# Mutating a minibinder against L-2,4-diaminobutyric acid acetyltransferase

The target is L-2,4-diaminobutyric acid acetyltransferase from Brevibacillus.

Target sequence: MKTSEKIRSGQISLRSPTEDDGASMWRLARDSGVLEMNSAYAYLMFARFFQDTCVVAEIEEEIVGFVTGFYRPDQEDTLFIWQIGVHDAYRGMGIAKSMIQELLRRGESQSIRYLEATVSPANEASSALFKGVGKTYRTHCRIEECFPAHLFPGGAHEAEWTYRIGPIPAHD

Starting binder sequence: DSEGERERKRRESIRLLEEIISDLRRYREASRDPAEREEIAAFIRMLQKFLRMAEPAGMVFFAPEKLRELRAEVKERFG

Here is the predicted structure of the unmutated complex.
């Protein structure tokens, strides 16, 4: 009765993670099958030290998505996205884009004008997402190879391409 | 100048990241808990990825202040 209605009409809450969210973020990354696995401690680190550049998406107290990221100290106008995960059951609802837009809204007061991420060429969903953000803000999406495959141990890791979106328009 | 200050911060961040990795290796060697040893190893692998991304491409993700805080937390948790 309410499960299907909750999904269709459910209110998505976007907020900074707390340390209590670390295990849920780790499980989402694990269960995705496509994200590079970090240690469980890494997600606690993000939740504790980088709250301002991370977001969790919550429906009915269940974490259904997350973004981890950083303001780059060596490129102060740039928000770098490390990982984005969305629960399979909630894909196609614009949650990933909404989380990015929330971070860009926060970044306006920090003089953030660029969004940046590394994306493997095989990850079409992420590529489409970041290109879509460029279209939403009516700005440029520049794509350059940054990390050739041989820089990654194990030999199975694809090259990483840097997507740089900006300038993000500031509100007058 | 602000460009020189950014380069100094970048190099300090790289140095601190290397020191944290070195600390974690010592903590892993001292640990007798297999689950803890694997957790530390996984965290080292993630930090090594950040280090590799910083050196060739010049991408730095952590301010030195955050790395000093992280270093202290890592010692408290694993030391």
């Amino acid at each position: 009765m309410k499960t299907s209605e909750k999904i269709r009409s459910g209110q998505i809450s976007l907020r900074s993670p707390t340390e209590d969210d670390g295990a849920s973020m780790w499980r989402l990354a694990r269960d995705s099958g496509v994200l590079e696995m970090n240690s469980a401690y890494a997600y606690l680190m993000f939740a504790r030290f980088f709250q301002d550049t991370c977001v969790v998406a919550e429906i009915e107290e269940e974490i259904v998505g997350f973004v981890t990221g950083f303001y780059r100290p060596d490129q102060e106008d740039t928000l770098f996205i490390w990982q984005i995960g969305v629960h399979d059951a909630y894909r196609g609802m614009g949650i990933a884009k909404s989380m990015i837009q929330e971070l860009l809204r926060r970044g306006e007061s920090q003089s953030i004008r660029y969004l940046e991420a590394t994306v493997s060429p095989a990850n079409e969903a992420s590529s489409a997402l970041f290109k879509g953000v460029g279209k939403t803000y009516r700005t440029h999406c520049r794509i350059e190879e940054c990390f050739p495959a041989h820089l990654f141990p194990g030999g199975a890791h694809e090259a990483e391409w840097t997507y740089r979106i900006g300038p993000i328009p500031a509100h007058d | 100048d602000s460009e020189g200050e950014r380069e100094r911060k970048r190099r300090e961040s790289i140095r601190l990241l290397e020191e944290i990795i070195s600390d974690l290796r010592r903590y892993r060697e001292a640990s007798r808990d297999p689950a803890e040893r694997e957790e530390i190893a996984a965290f080292i692998r993630m930090l090594q990825k950040f280090l590799r991304m910083a050196e060739p491409a010049g991408m730095v993700f952590f301010a030195p202040e955050k790395l000093r805080e992280l270093r202290a937390e890592v010692k408290e948790r694993f030391g």

Every structure here, and every gain, loss or tie in binding, is computed rather than measured.

## F61T

If only mutations that improve binding are worth keeping, does the binder's F61T qualify? It doesn't; predicted binding falls sharply. Phe61, in the binder's loop, rests against target Phe70 and Phe80. Small, polar threonine probably covers these rings poorly, although the mutant cannot be placed reliably.

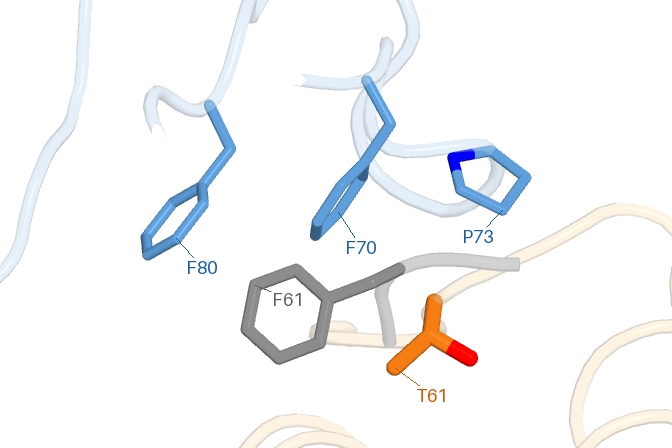
F61T near target Phe70 and Phe80, with the old side chain gray, the new one orange and target residues blue. Throughout, dashed lines are the polar contacts of just the one model drawn; only those that persist from model to model count as bonds in the text.

## F62Q and E73F

Are F62Q and E73F likely to hurt the interaction? Yes, they are predicted to hurt it badly. In the binder's loop, Gln62 keeps target Phe50 but loses Met45. On helix 3, Phe73 meets target Tyr41, giving up Phe49 and a salt bridge to Arg48. Burying a polar amide may be costly, but neither mutation is isolated.

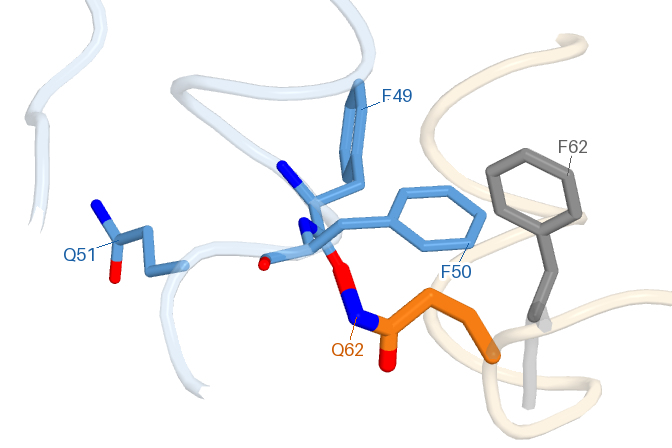
F62Q near target Phe49 and Phe50, with the old binder laid onto the new pose.

## F62Y

Does F62Y make a better or a worse binder? A far worse one, by prediction. Binder Phe62 touches target Met45 and Phe50, a greasy patch that may not accommodate tyrosine's hydroxyl. No dependable model of the mutant complex confirms this.

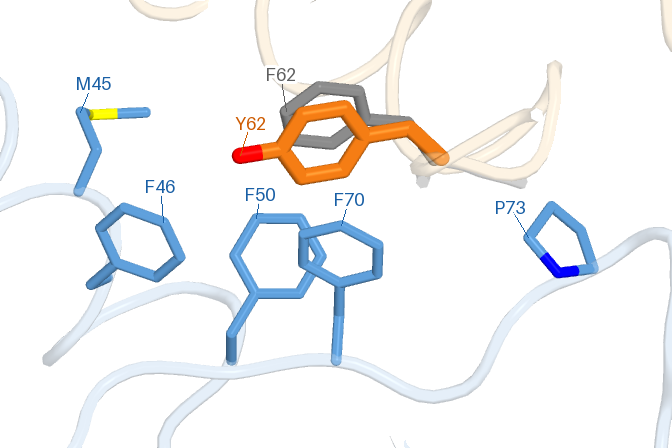
F62Y among target Met45, Phe50 and Phe70.

## E39F

Does E39F leave binding unchanged? No, computed binding drops steeply. Glu39, on binder helix 2, hydrogen-bonds to the backbone of target Ala40 and Tyr41. A phenyl ring cannot do that, which plausibly explains the loss, though the mutant's placement is uncertain.

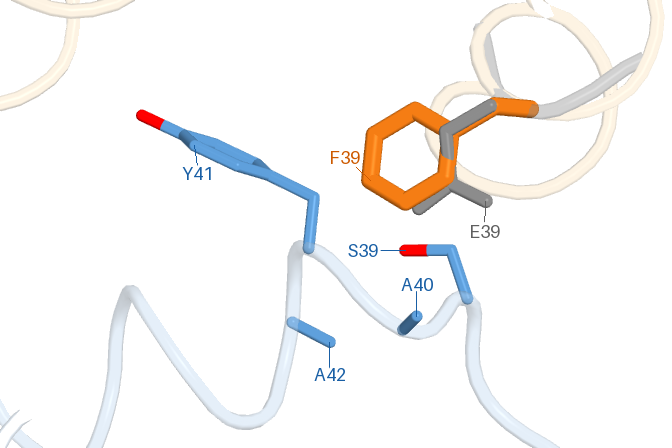
E39F near target Ala40 and Tyr41, with the variant laid onto the earlier design's pose.

## P56V

Does P56V qualify as an improvement? It does; predicted binding rises greatly. Pro56, on binder helix 2, has no steady partner, whereas valine reaches target Phe147 and Leu151. Covering this hydrophobic patch probably helps, and removing proline may also steady the helix. The starting sequence plus P56V becomes the running best.

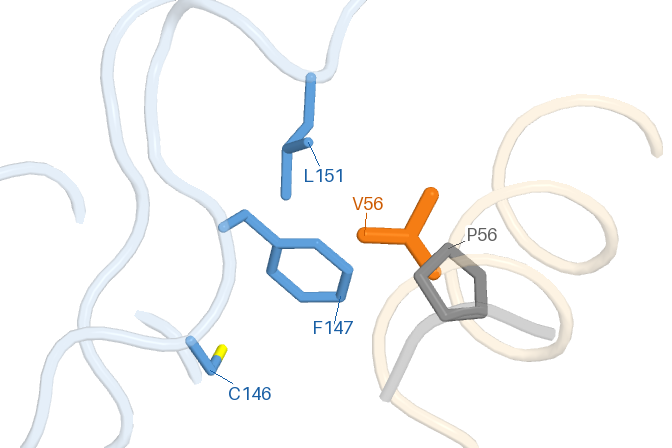
P56V beside target Phe147 and Leu151.

## M46V and V60K

Should M46V and V60K be expected to harm binding? Yes, the modelled harm is large. On binder helix 2, Met46 spans target Asn38, Ala42 and Met45, while the shorter valine reaches only Ala42. In the loop, Lys60 trades packing and a backbone hydrogen bond with target Asp74 for a salt bridge to Glu76. The binder also shifts, making blame hard to divide.

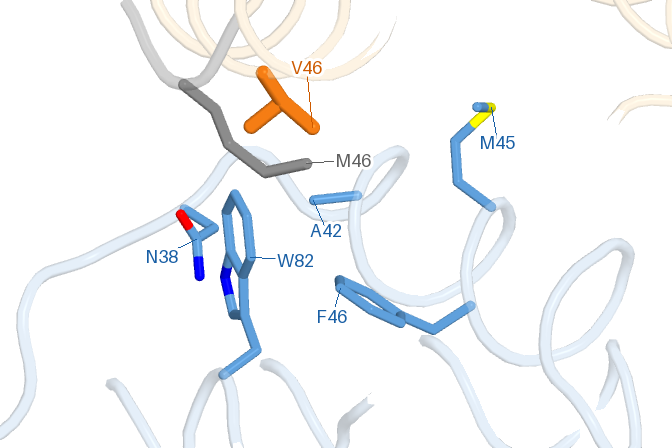
M46V near target Asn38, Ala42 and Met45.

## M59Q and V60Y

Is the binder better or worse with M59Q and V60Y? It is predicted to be much worse. Its loop residue Met59 contacts target Phe80, Thr118 and Phe147, but glutamine meets only Arg72. Tyr60 retains the hold on target Asp74 and adds Pro73. Lost hydrophobic packing may outweigh that addition.

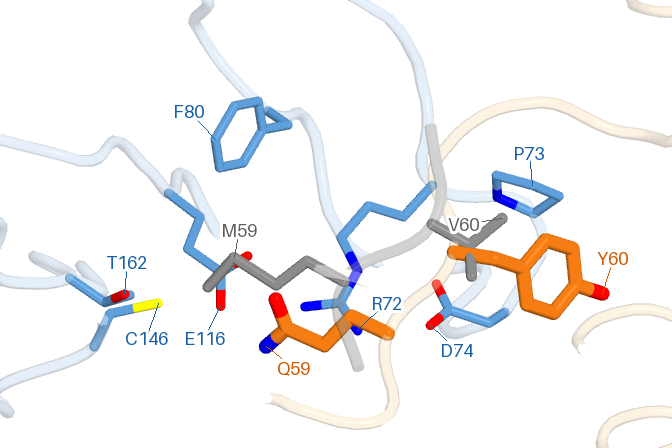
M59Q and V60Y near target Arg72, Pro73, Asp74 and Phe80.

## E39H, F62W and A63V

Does binding stay the same with E39H, F62W and A63V? No, predicted binding goes down. Binder His39 has a backbone hydrogen bond to target Ser39 in place of the bonds to Ala40 and Tyr41. In the loop, bulky Trp62 exchanges target Met45 and Phe70 for Phe49, while Val63 settles against Pro73, which alanine only grazes. The new contacts apparently fail to compensate.

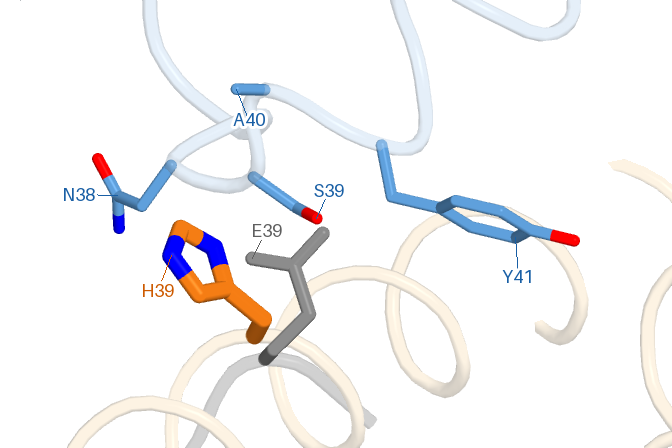
E39H beside target Ser39, Ala40 and Tyr41.

## D1M and F62I

If only gains count, do D1M and F62I earn a place? They do; modelled binding goes up. At the binder's N-terminus, Met1 reaches target Glu76, where aspartate has no lasting contact. Ile62 releases target Met45 but keeps Phe50 and Phe70, suggesting that a compact hydrophobic side chain suffices. Either mutation could supply the gain, and both join P56V in the running best.

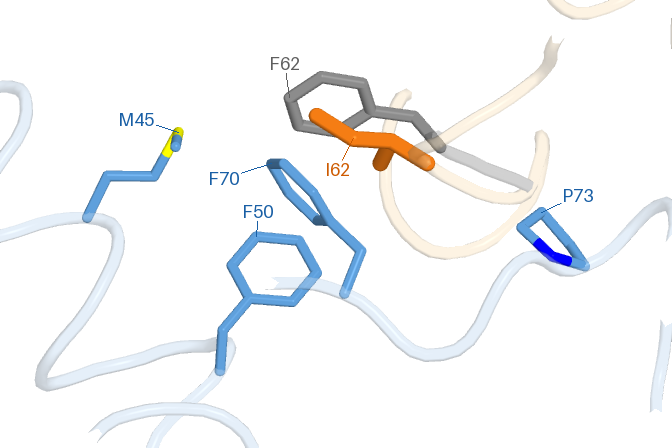
F62I among target Met45, Phe50 and Phe70.

## E73A

Is E73A likely to weaken the interaction? No, it is predicted to stay about the same. Binder Glu73 forms a salt bridge with target Arg48 and a hydrogen bond with Tyr41, while alanine keeps only the contact with Phe49. Those polar bonds may barely repay the cost of displacing water. The running best retains Glu73.

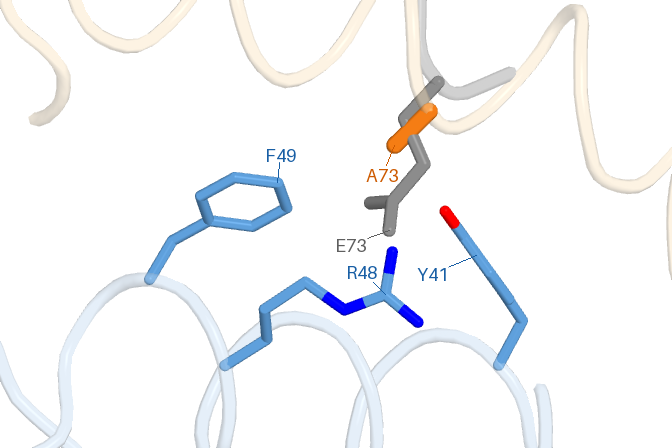
E73A near target Tyr41, Arg48 and Phe49.

## G58L and V74A

Do G58L and V74A give a stronger or a weaker binder? A far weaker one, computationally, with no trustworthy placement. The binder's Gly58 skims target Arg72 and Asp74, and Val74, on helix 3, leans on target Tyr41. Leucine may strain a loop that needs glycine's flexibility, or alanine may remove useful packing.

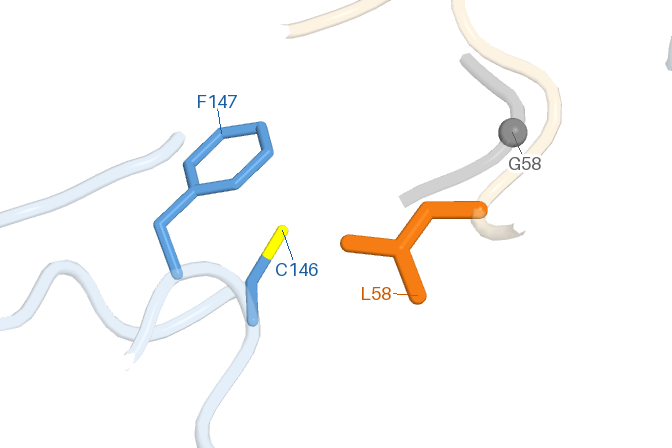
G58L with target Cys146 and Phe147.

## V74I

Does V74I leave binding unchanged? Yes, predicted binding is roughly level. Both side chains touch target Tyr41, and isoleucine's extra carbon finds no new partner. Val74 stays in the running best.

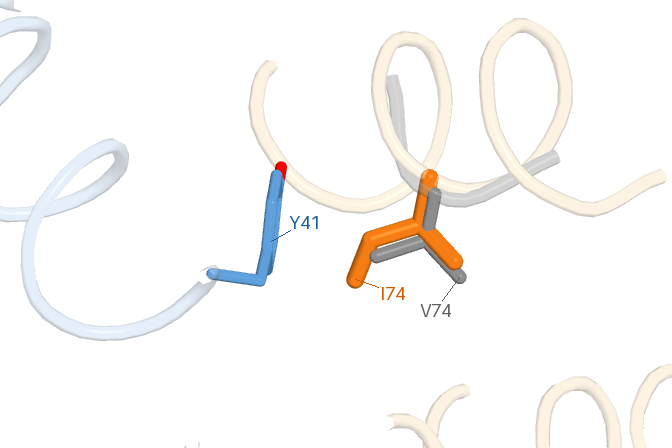
V74I beside target Tyr41.

## E39F and F43Y

Do E39F and F43Y count as an improvement? They don't; expected binding falls a long way. Binder Phe39 merely brushes target Ser39, losing glutamate's bonds to the backbone. Also on helix 2, Tyr43 keeps target Tyr41 but loses Ala42 and Met45. E39F is damaging alone in an earlier design, so F43Y's share is unclear.

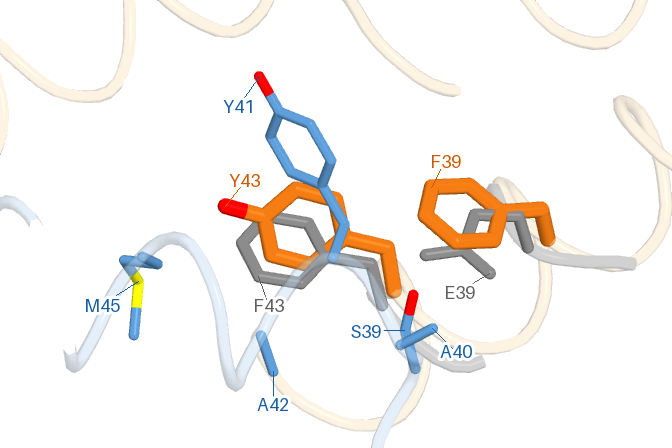
F43Y and E39F near target Ser39, Tyr41, Ala42 and Met45.

## R52Y, M59E and E69L

Would R52Y, M59E and E69L hurt the interaction? Yes, the prediction is weaker binding. On binder helix 2, Tyr52 firms up arginine's faint contact with target Phe147. On helix 3, Leu69 touches target Phe49 just as glutamate does. Glu59 keeps target Arg72 but loses Thr162, so a charge may suit that site poorly, though the three effects are entangled.

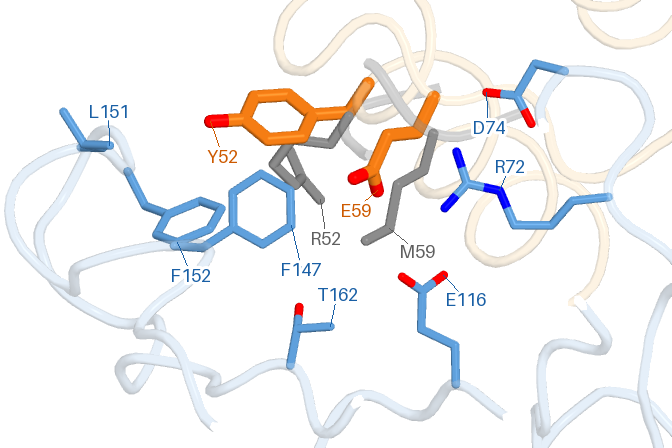
M59E and R52Y near target Arg72, Phe147 and Thr162.

## M46F, M59Y and V60D

Do M46F, M59Y and V60D make the binder better or worse? Much worse, as modelled. Phe46 keeps methionine's partners and adds target Asn38. Tyr59 leaves target Arg72 for Phe80 and Cys146, and hydrogen-bonds to Thr162. Asp60 loses target Pro73 and puts a negative charge beside Asp74. Repulsion or crowding is possible, but the contacts do not clearly explain so large a drop.

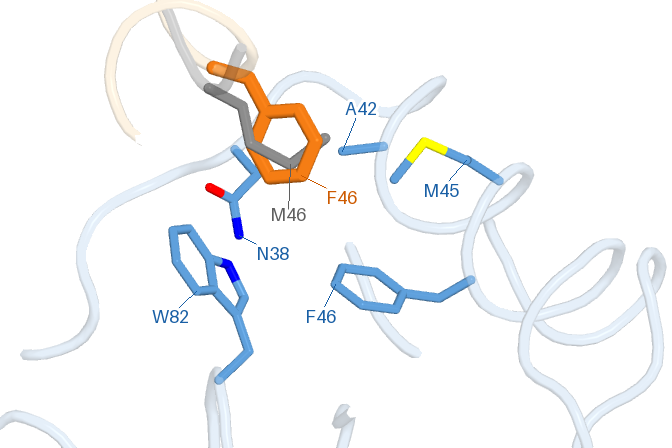
M46F among target Asn38, Ala42, Met45, Phe46 and Trp82.

## M59R, F61Y and A63F

Is binding unaffected by M59R, F61Y and A63F? No, computed binding declines heavily. In the binder's loop, Arg59 hydrogen-bonds to target Thr162 but sits close to the likewise positive Arg72. Tyr61 loses target Trp82, while Phe63 adds target Asp74 to its Pro73 contact. Charge repulsion and a hydroxyl among aromatic rings could both contribute.

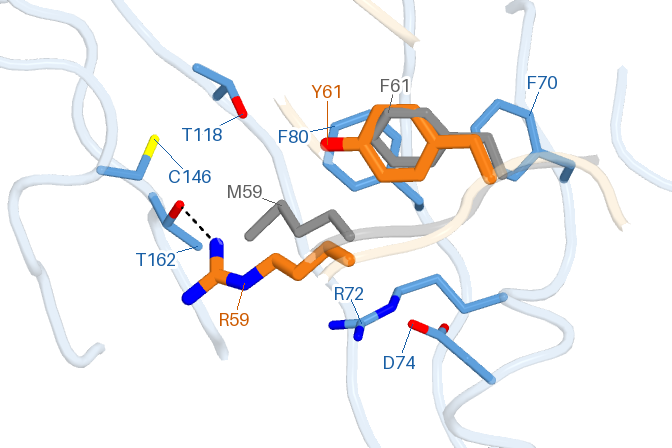
M59R and F61Y near target Phe70, Arg72, Phe80 and Thr162.

## E39K

If tighter binding is the requirement, does E39K meet it? It doesn't; predicted binding is far lower. Binder Lys39 touches target Tyr41 and has a backbone hydrogen bond to Ser39, but glutamate's bonds to Ala40 and Tyr41 vanish. These residues begin a target helix, whose exposed backbone NH groups probably prefer a negatively charged acceptor.

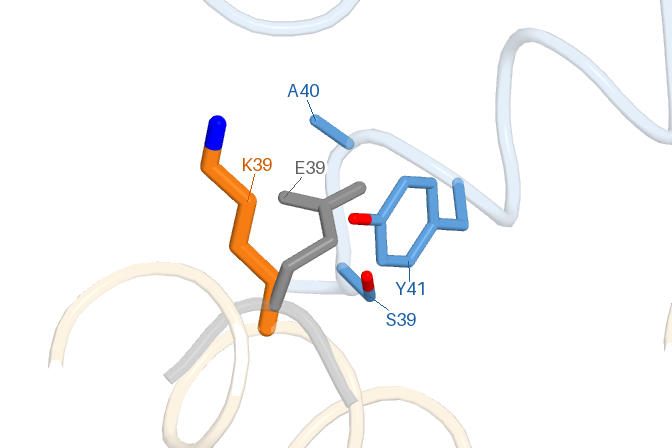
E39K beside target Ser39, Ala40 and Tyr41.

## K9I, F61L and L70I

Are K9I, F61L and L70I likely to damage the interaction? No, they are predicted to help. On binder helix 1, Ile9 has less contact with target Pro73 than lysine does. Leu61 preserves packing against target Phe70, Phe80 and Trp82. On helix 3, Ile70 keeps target Met45 and trades Tyr41 for Phe49 and Phe50. A closer hydrophobic fit may explain the gain, though no single mutation can be credited. All three enter the running best.

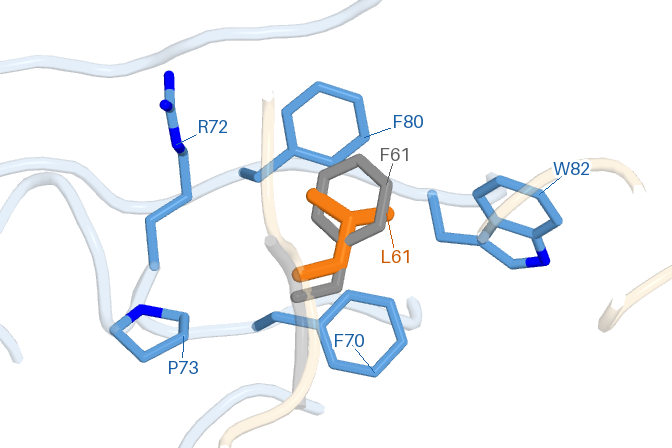
F61L among target Phe70, Phe80 and Trp82.

## The final design

The best design overall carries D1M, K9I, P56V, F61L, F62I and L70I. It is predicted to bind far better than the start, with a confidently modelled interface.

Final sequence: MSEGERERIRRESIRLLEEIISDLRRYREASRDPAEREEIAAFIRMLQKFLRMAEVAGMVLIAPEKLREIRAEVKERFG

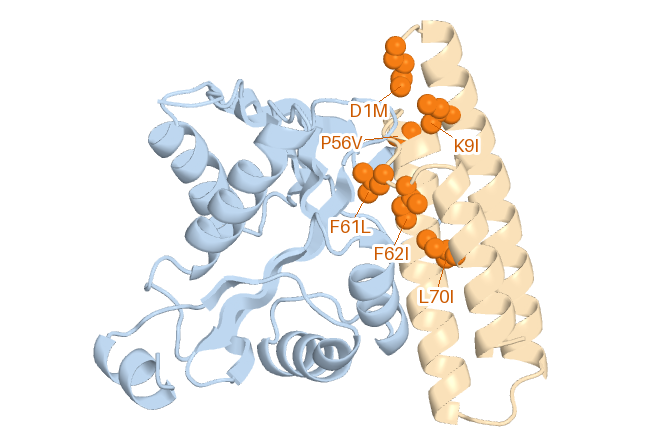
The final complex, with the target pale blue, the binder pale orange and side chains that differ from the start as orange spheres.

## What this target wants

The predictions favor hydrophobic side chains against the target's aromatic surface. Binder Val56, facing target Phe147, is the clearest individual gain. Leu61, Ile62 and Ile70, each favored in combination with other mutations, together cover target Phe49, Phe50, Phe70, Phe80 and Trp82. Binder Phe43, Met46, Phe50, Met59 and Val60 supply further packing.

Among polar contacts, the predictions favor keeping binder Glu39 bonded to the target backbone at Tyr41, whereas binder Glu73's salt bridge appears dispensable. They disfavor phenylalanine or lysine at binder position 39, threonine at 61 and tyrosine at 62. Less directly, combined mutations warn against polar or charged replacements at 59 and 60, and against resizing Met46.